The target is a DUF4830 domain-containing protein from Bacillales: MILAACASQNIDKEHLAYIENLGWTIQSFDSTEQVTLALAPETIANYEEATITFIEEYIGKEVTITSYTLKEKDPENDQLLVYIYEHQGEIIGTIGKIQNATPGIFNPANKAGLEIQFF

The starting design is a 77-residue minibinder: GEFGFVADIKNKPKRKEKFDEMLREAGLSSIDELVDSIEVGKSRDYDFEFKGKKFRIRLLRKPPDESTSPYRVFLWS

The predicted pose of the binder on its target:
Amino acid sequence: MILAACASQNIDKEHLAYIENLGWTIQSFDSTEQVTLALAPETIANYEEATITFIEEYIGKEVTITSYTLKEKDPENDQLLVYIYEHQGEIIGTIGKIQNATPGIFNPANKAGLEIQFF
Amino acid sequence: GEFGFVADIKNKPKRKEKFDEMLREAGLSSIDELVDSIEVGKSRDYDFEFKGKKFRIRLLRKPPDESTSPYRVFLWS
Repeated sequence: MILAACASQNIDKEHLAYIENLGWTIQSFDSTEQVTLALAPETIANYEEATITFIEEYIGKEVTITSYTLKEKDPENDQLLVYIYEHQGEIIGTIGKIQNATPGIFNPANKAGLEIQFF
Repeated sequence: GEFGFVADIKNKPKRKEKFDEMLREAGLSSIDELVDSIEVGKSRDYDFEFKGKKFRIRLLRKPPDESTSPYRVFLWS
């Protein structure tokens, strides 16, 4: 039985499959936006330290960013978020965010989902 | 090294406790003790193994500030 928000019309099937293949469970859709990608140098450095390397190639290009809240929580029971980046209809990568942490960035692109729950 | 994490953990005592557990089981000092040994504005890396998996933790010691943590944690595995 799936206890996710089954009535959410904003959970793209490709996004769901992508995130579940990485080991995470989507709780709900938050938002989607289309922007020309611009990142401050500090943000780029934080992504690199978190082993998020896909994004620099797309600076200055139009991307679609879709945010989801995950069912998994951190040890403080704060929410985890995942941002799916798309360019020209293709998923180019993901960035994870931990609520109530600054910057609170994690790389969701592997089997690390179990590790973050441990934290 | 598939997991990457970057956060100030001032308001995350349970996460800090879990990091301290990992470090202690690996024979290292606590986060507070390790940070105390780092010059303000500098960072230091510690490689360790926990439950058969390799990790690297980087602790960046920050100047005192009421709005932010006195240190930042980077964790990789």

The binder lays its first strand along the target's Gly104, Ile105 and Asn107, pairing backbone to backbone. On one side, its first helix and the preceding loop meet an acidic target loop carrying Asp74, Glu76 and Asp78. On the other, its sheet faces the target helix bearing Glu49. The target's Ile98, Phe118 and Phe119 offer hydrophobic surface.

All structures and binding effects here are computed predictions, not laboratory measurements. Each candidate is made from the best design so far, called the parent, and compared with it.

## Position 8

Problem: Should glutamate in place of Asp8 count as a gain in binding?

Solution: No, it is predicted to lose binding. The binder's loop residue Asp8 rests against target Thr102, and their backbones share a hydrogen bond. Glutamate keeps the charge and adds a carbon, yet the candidate cannot be placed reliably on the target, leaving the cause unclear. Asp8 stays.

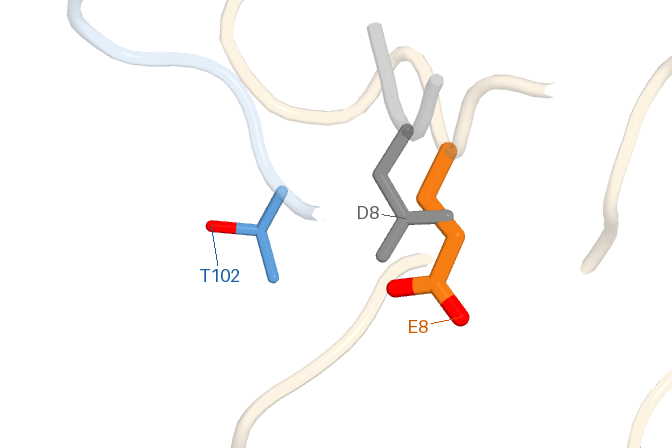
Glutamate in place of Asp8, with the old side chain gray, the new one orange and target Thr102 blue. These views use one predicted model apiece and draw its polar contacts as dashes; the text goes by what most predictions agree on, which may be fewer bonds.

## Position 74

Problem: Is threonine in place of Phe74 likely to hurt the interaction?

Solution: No, it is predicted to help greatly. On the binder's fourth strand, phenylalanine merely leans against target Glu49. Threonine keeps that contact and adds a hydrogen bond, and a small hydroxyl-bearing side chain probably suits the carboxylate better than a greasy ring. This candidate becomes the parent.

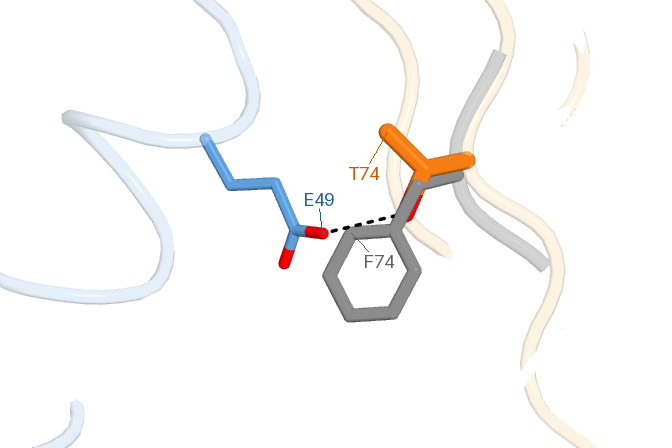
Threonine in place of Phe74, beside target Glu49.

## Position 4

Problem: Does tyrosine in place of Gly4 improve recognition of the target?

Solution: No, predicted recognition is about the same. This first-strand position makes a backbone hydrogen bond with target Asn107 either way, and the ring finds no steady contact of its own. The parent keeps glycine.

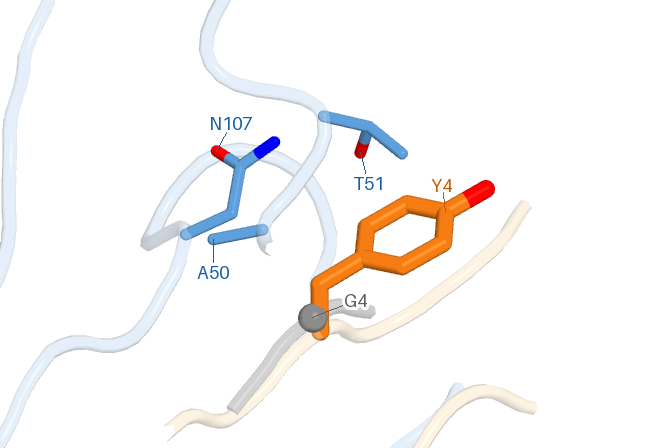
Tyrosine in place of Gly4, with target Ala50, Thr51 and Asn107.

## Position 74 again

Problem: Should the binder with lysine in place of Thr74 bind worse than the parent?

Solution: Yes, far worse by prediction. Lysine trades threonine's hydrogen bond to target Glu49 for a salt bridge, while binder Arg58 loses its own bridge to that glutamate. The long, positive side chain may simply compete for a charge that already has a partner. Thr74 stays.

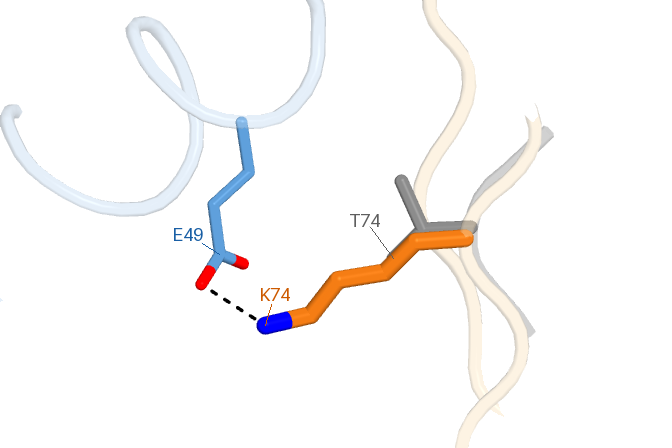
Lysine in place of Thr74, beside target Glu49.

## Position 14

Problem: Does glutamine in place of Lys14 strengthen binding?

Solution: No, modelled binding gets weaker. In the binder's first helix, both residues touch target Pro75 and Glu76 and bond to the latter through their backbone. These contacts don't explain the drop, though losing a positive charge beside an acidic loop might. The swap is dropped.

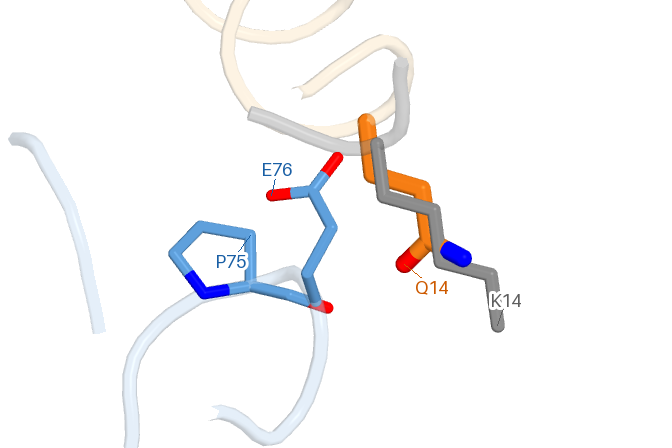
Glutamine in place of Lys14, with target Pro75 and Glu76.

## Position 6

Problem: How does tyrosine in place of Val6 change affinity?

Solution: It is predicted to lower it sharply. Valine, on the first strand, nestles among target Glu49, Ala50 and Pro103 while its backbone pairs with target Gly104 and Ile105. Tyrosine touches only target Ile98, and binder Gly4 loses its strand pairing too. The ring seems too bulky to let the strands meet, so Val6 stays.

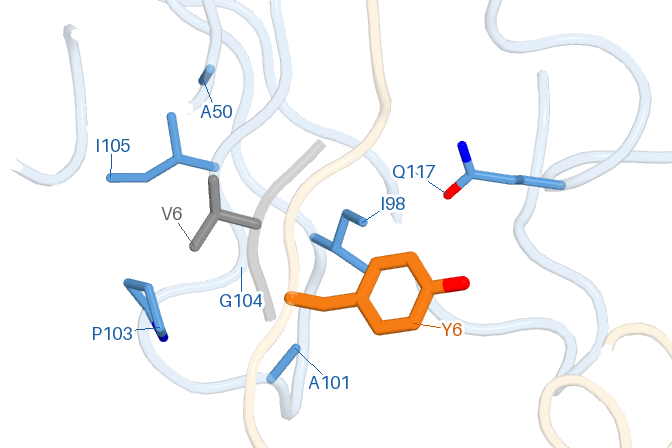
Tyrosine in place of Val6, with target residues including Ala50, Ile98, Pro103 and Ile105.

## Position 11

Problem: Does histidine in place of Asn11 make a gain-of-binding variant?

Solution: No, computed binding falls. Either loop residue only grazes target Glu76. Farther away, binder Phe3 loses target Phe106, and binder Phe5 shifts from target Phe119 to Phe118, but nothing local accounts for the result. The parent stands.

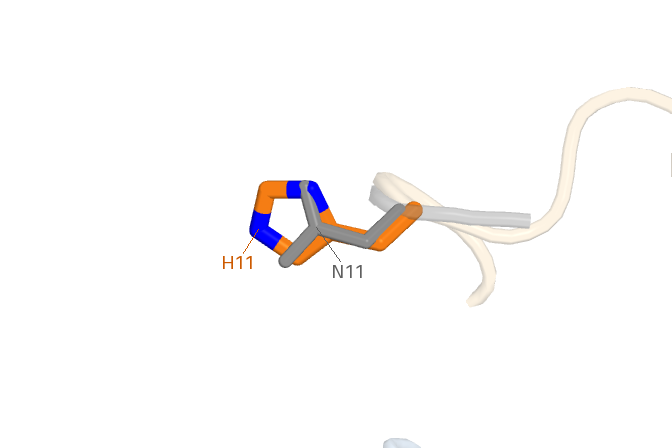
Histidine in place of Asn11, with no target residue near enough to draw.

## Positions 3, 18 and 50

Problem: Are arginine in place of Phe3, methionine in place of Lys18 and leucine in place of Phe50 likely to hurt the interaction?

Solution: Yes, together they are expected to hurt it. On the first strand, Phe3 contacts target Phe106, Asn110, Leu114 and Phe119, whereas arginine reaches only Asn110 and Gly113. The binder's helical Met18 gains target Pro75 and Phe118, and second-strand position 50 has no lasting contact either way. Lost hydrophobic packing may outweigh the gains, but no single swap can be blamed. None is kept.

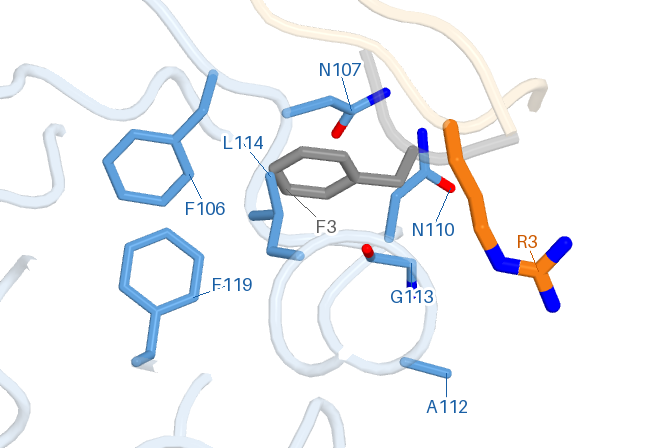
Arginine in place of Phe3, with target residues including Phe106, Asn110, Gly113 and Leu114.

## Position 76

Problem: Does methionine in place of Trp76 confer better recognition?

Solution: No, predicted recognition worsens greatly. The fourth-strand tryptophan donates a hydrogen bond to the backbone of target Glu49. Methionine's side chain has no donor and only brushes target Glu49 and Thr51, which plausibly explains the loss. Trp76 stays.

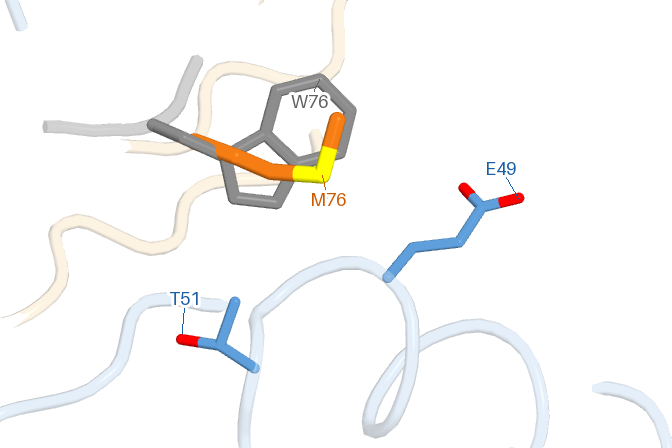
Methionine in place of Trp76, with target Glu49 and Thr51.

## Position 72

Problem: Should asparagine in place of Arg72 leave binding worse than the parent's?

Solution: Yes, the prediction is worse. Both fourth-strand residues lie against target Pro103, but only arginine hydrogen-bonds to target Asn46. Asparagine is probably too short to reach that helix, and Arg72 is retained.

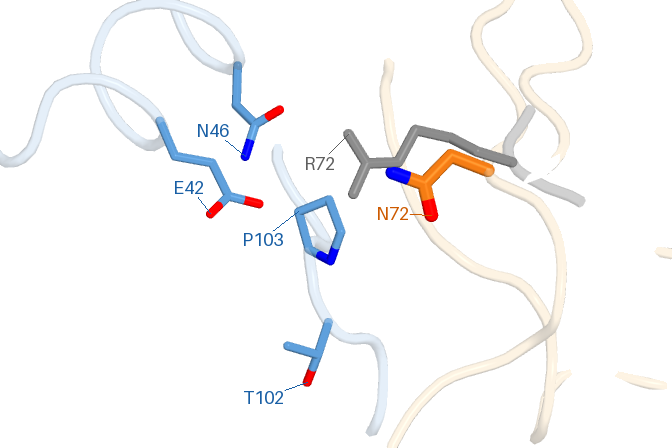
Asparagine in place of Arg72, with target Glu42, Asn46, Thr102 and Pro103.

## Positions 11, 22 and 77

Problem: Do lysine in place of Asn11, isoleucine in place of Met22 and isoleucine in place of Ser77 strengthen binding?

Solution: No, binding is predicted to get much weaker. In the parent, first-helix Met22 presses against target Phe118, while the loop's Asn11 and the fourth strand's Ser77 hardly reach the target. The candidate has no trustworthy bound arrangement, so the damage cannot be traced to any one swap. All are dropped.

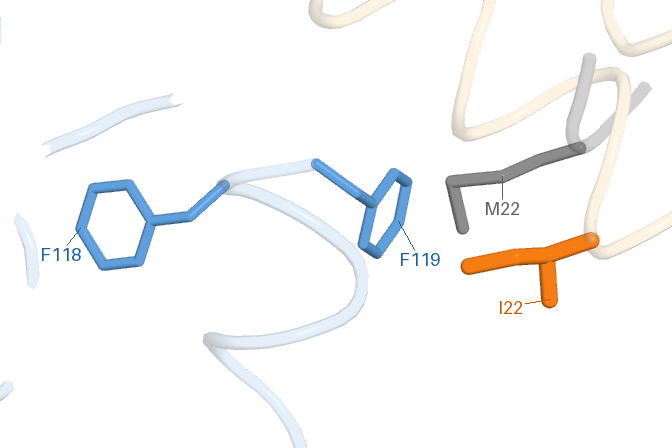
Isoleucine in place of Met22, with target Phe118 and Phe119.

## Position 4 again

Problem: How does isoleucine in place of Gly4 change affinity?

Solution: It raises predicted affinity. The backbone bond to target Asn107 survives, and the new side chain meets target Gly113 and Leu114. That nonpolar packing, which tyrosine did not supply, may explain the gain, although neighbouring contacts also rearrange. This candidate becomes the parent.

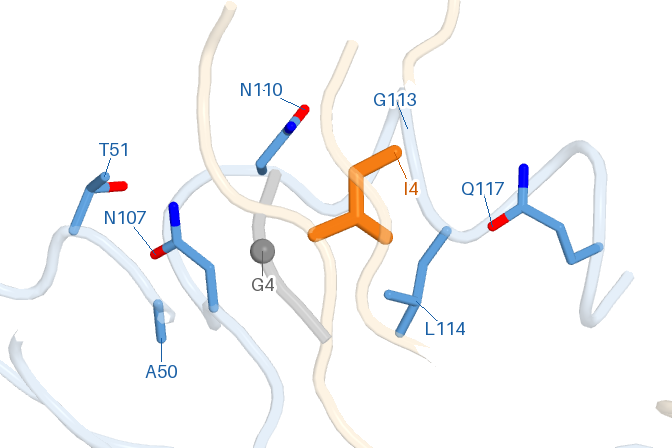
Isoleucine in place of Gly4, with target residues including Asn107, Gly113 and Leu114.

## Position 5

Problem: Should valine in place of Phe5 be considered a gain in binding?

Solution: No, a large loss is predicted. The parent's first-strand phenylalanine lies against target Phe106 and Phe118. Valine may be too short to reach those rings, though the candidate's placement is too uncertain to confirm it. The parent is unchanged.

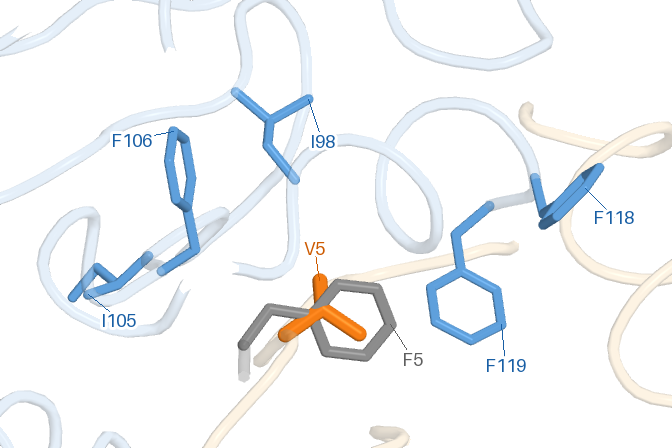
Valine in place of Phe5, with target residues including Ile98, Phe106 and Phe118.

## Back to position 4

Problem: Is threonine in place of Ile4 likely to harm the interaction?

Solution: Yes, the modelled interaction suffers badly. Threonine is branched like isoleucine, but polar. It hydrogen-bonds to target Thr51 and touches Ala50, giving up target Gly113, Leu114 and the backbone bond to Asn107. Glycine, tyrosine and isoleucine all keep that bond, suggesting that disrupted strand pairing is the cost. The swap is dropped.

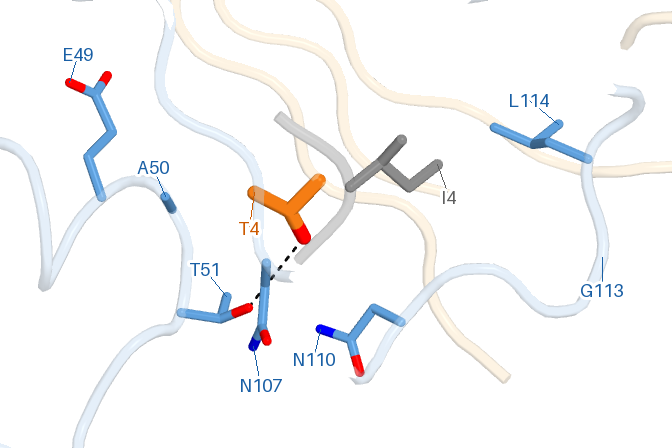
Threonine in place of Ile4, with target residues including Ala50, Thr51 and Asn107.

## Position 50

Problem: Does methionine in place of Phe50 improve recognition?

Solution: No, computed recognition worsens. In this parent, second-strand Phe50 sits against target Ile116, whereas methionine only skims Ile116 and Gln117. The rigid ring probably holds that hydrophobic contact better than a flexible chain. Phe50 stays.

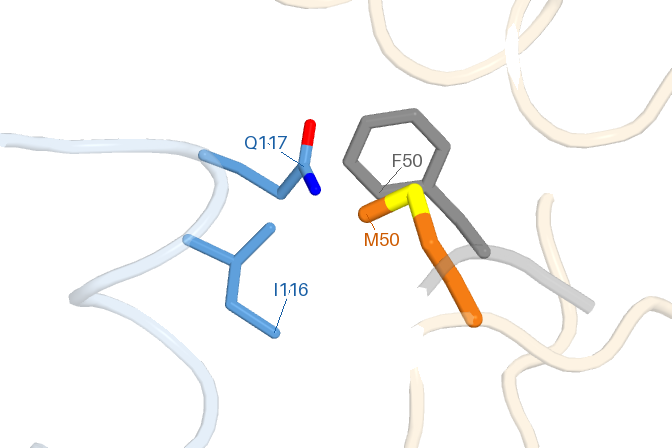
Methionine in place of Phe50, with target Ile116 and Gln117.

## Positions 4, 5 and 15

Problem: With glycine in place of Ile4, methionine in place of Phe5 and methionine in place of Arg15, should the candidate bind worse than the parent?

Solution: No, it is predicted to bind better. Glycine gives up isoleucine's packing but still pairs with target Asn107. Binder Met5 keeps target Phe106 and exchanges Phe118 for Ile98. In the first helix, Met15 retains arginine's contacts with target Glu76 and Phe118, trading Gln117 for Pro75 and Ile98.

The two flexible, nonpolar chains appear to share one hydrophobic patch, but the swaps' separate contributions are unknown. All three are carried forward.

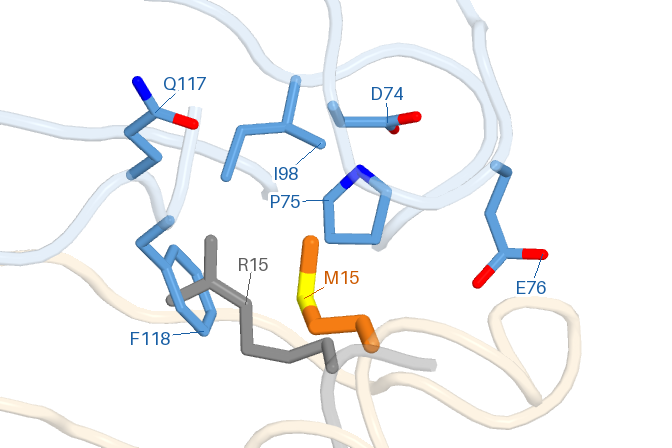
Methionine in place of Arg15, with target residues including Pro75, Glu76, Ile98 and Phe118.

## Positions 1, 11 and 12

Problem: Do isoleucine in place of Gly1, valine in place of Asn11 and glutamine in place of Lys12 strengthen binding?

Solution: No, predicted binding is far weaker. The binder's loop residue Lys12 forms salt bridges with target Asp74 and Asp78, which neutral glutamine reduces to hydrogen bonds. Position 1 also loses its backbone bond to target Asn110, and Val11 finds no steady partner. Lost charge pairing is a plausible cause, though it is not tested alone. The parent stands.

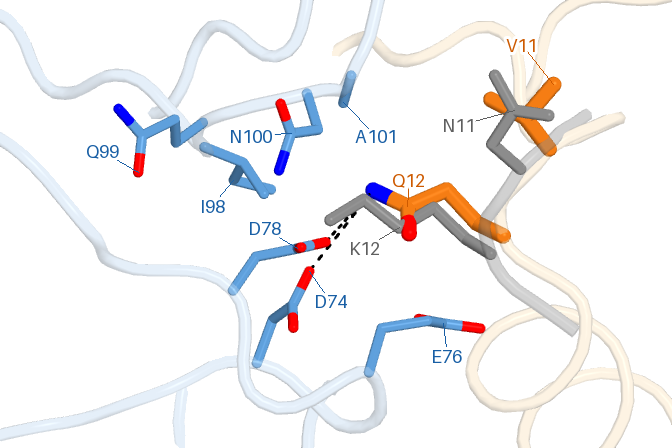
Glutamine in place of Lys12 and valine in place of Asn11, with target residues including Asp74, Glu76 and Asp78.

## What this target wants

The best design overall has this sequence: GEFGMVADIKNKPKMKEKFDEMLREAGLSSIDELVDSIEVGKSRDYDFEFKGKKFRIRLLRKPPDESTSPYRVTLWS

It differs from the start by methionine in place of Phe5, methionine in place of Arg15 and threonine in place of Phe74. It is predicted to bind far better, with a confidently modelled interface.

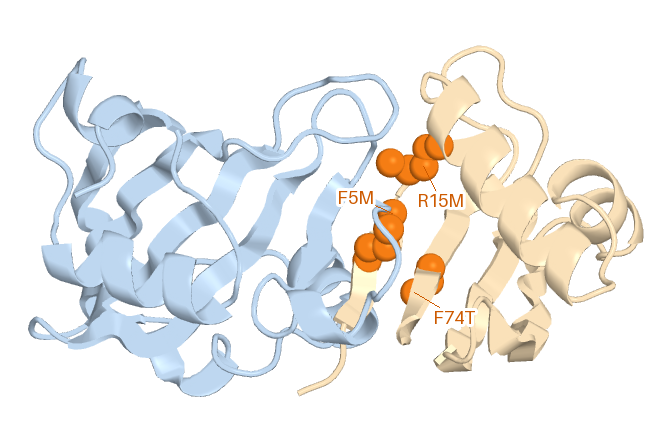
The final complex, with the target pale blue, the binder pale orange and side chains that differ from the start as orange spheres.

The predictions favor an intact backbone pairing, joining binder positions 4, 6 and 8 to the target between Thr102 and Asn107. Compact valine suits position 6 and aspartate position 8, while position 4 accepts glycine or isoleucine. Alongside, they favor sizeable nonpolar side chains at binder positions 3, 5 and 15, covering target Ile98, Phe106, Leu114 and Phe118.

At the target's acidic loop, they favor positive charge from binder Lys12 and Lys14. Around target Glu49, the preferred arrangement divides the work: binder Arg58 supplies the salt bridge, Thr74 a hydrogen bond, and Trp76 a bond to the backbone. Binder Arg72 and Phe50 also fare better than their replacements.

The predictions argue against a bulky ring at binder position 6, short valine at 5, threonine at 4, and phenylalanine or lysine at 74. On this target, a new hydrogen bond or salt bridge can be a poor bargain when it displaces one already there.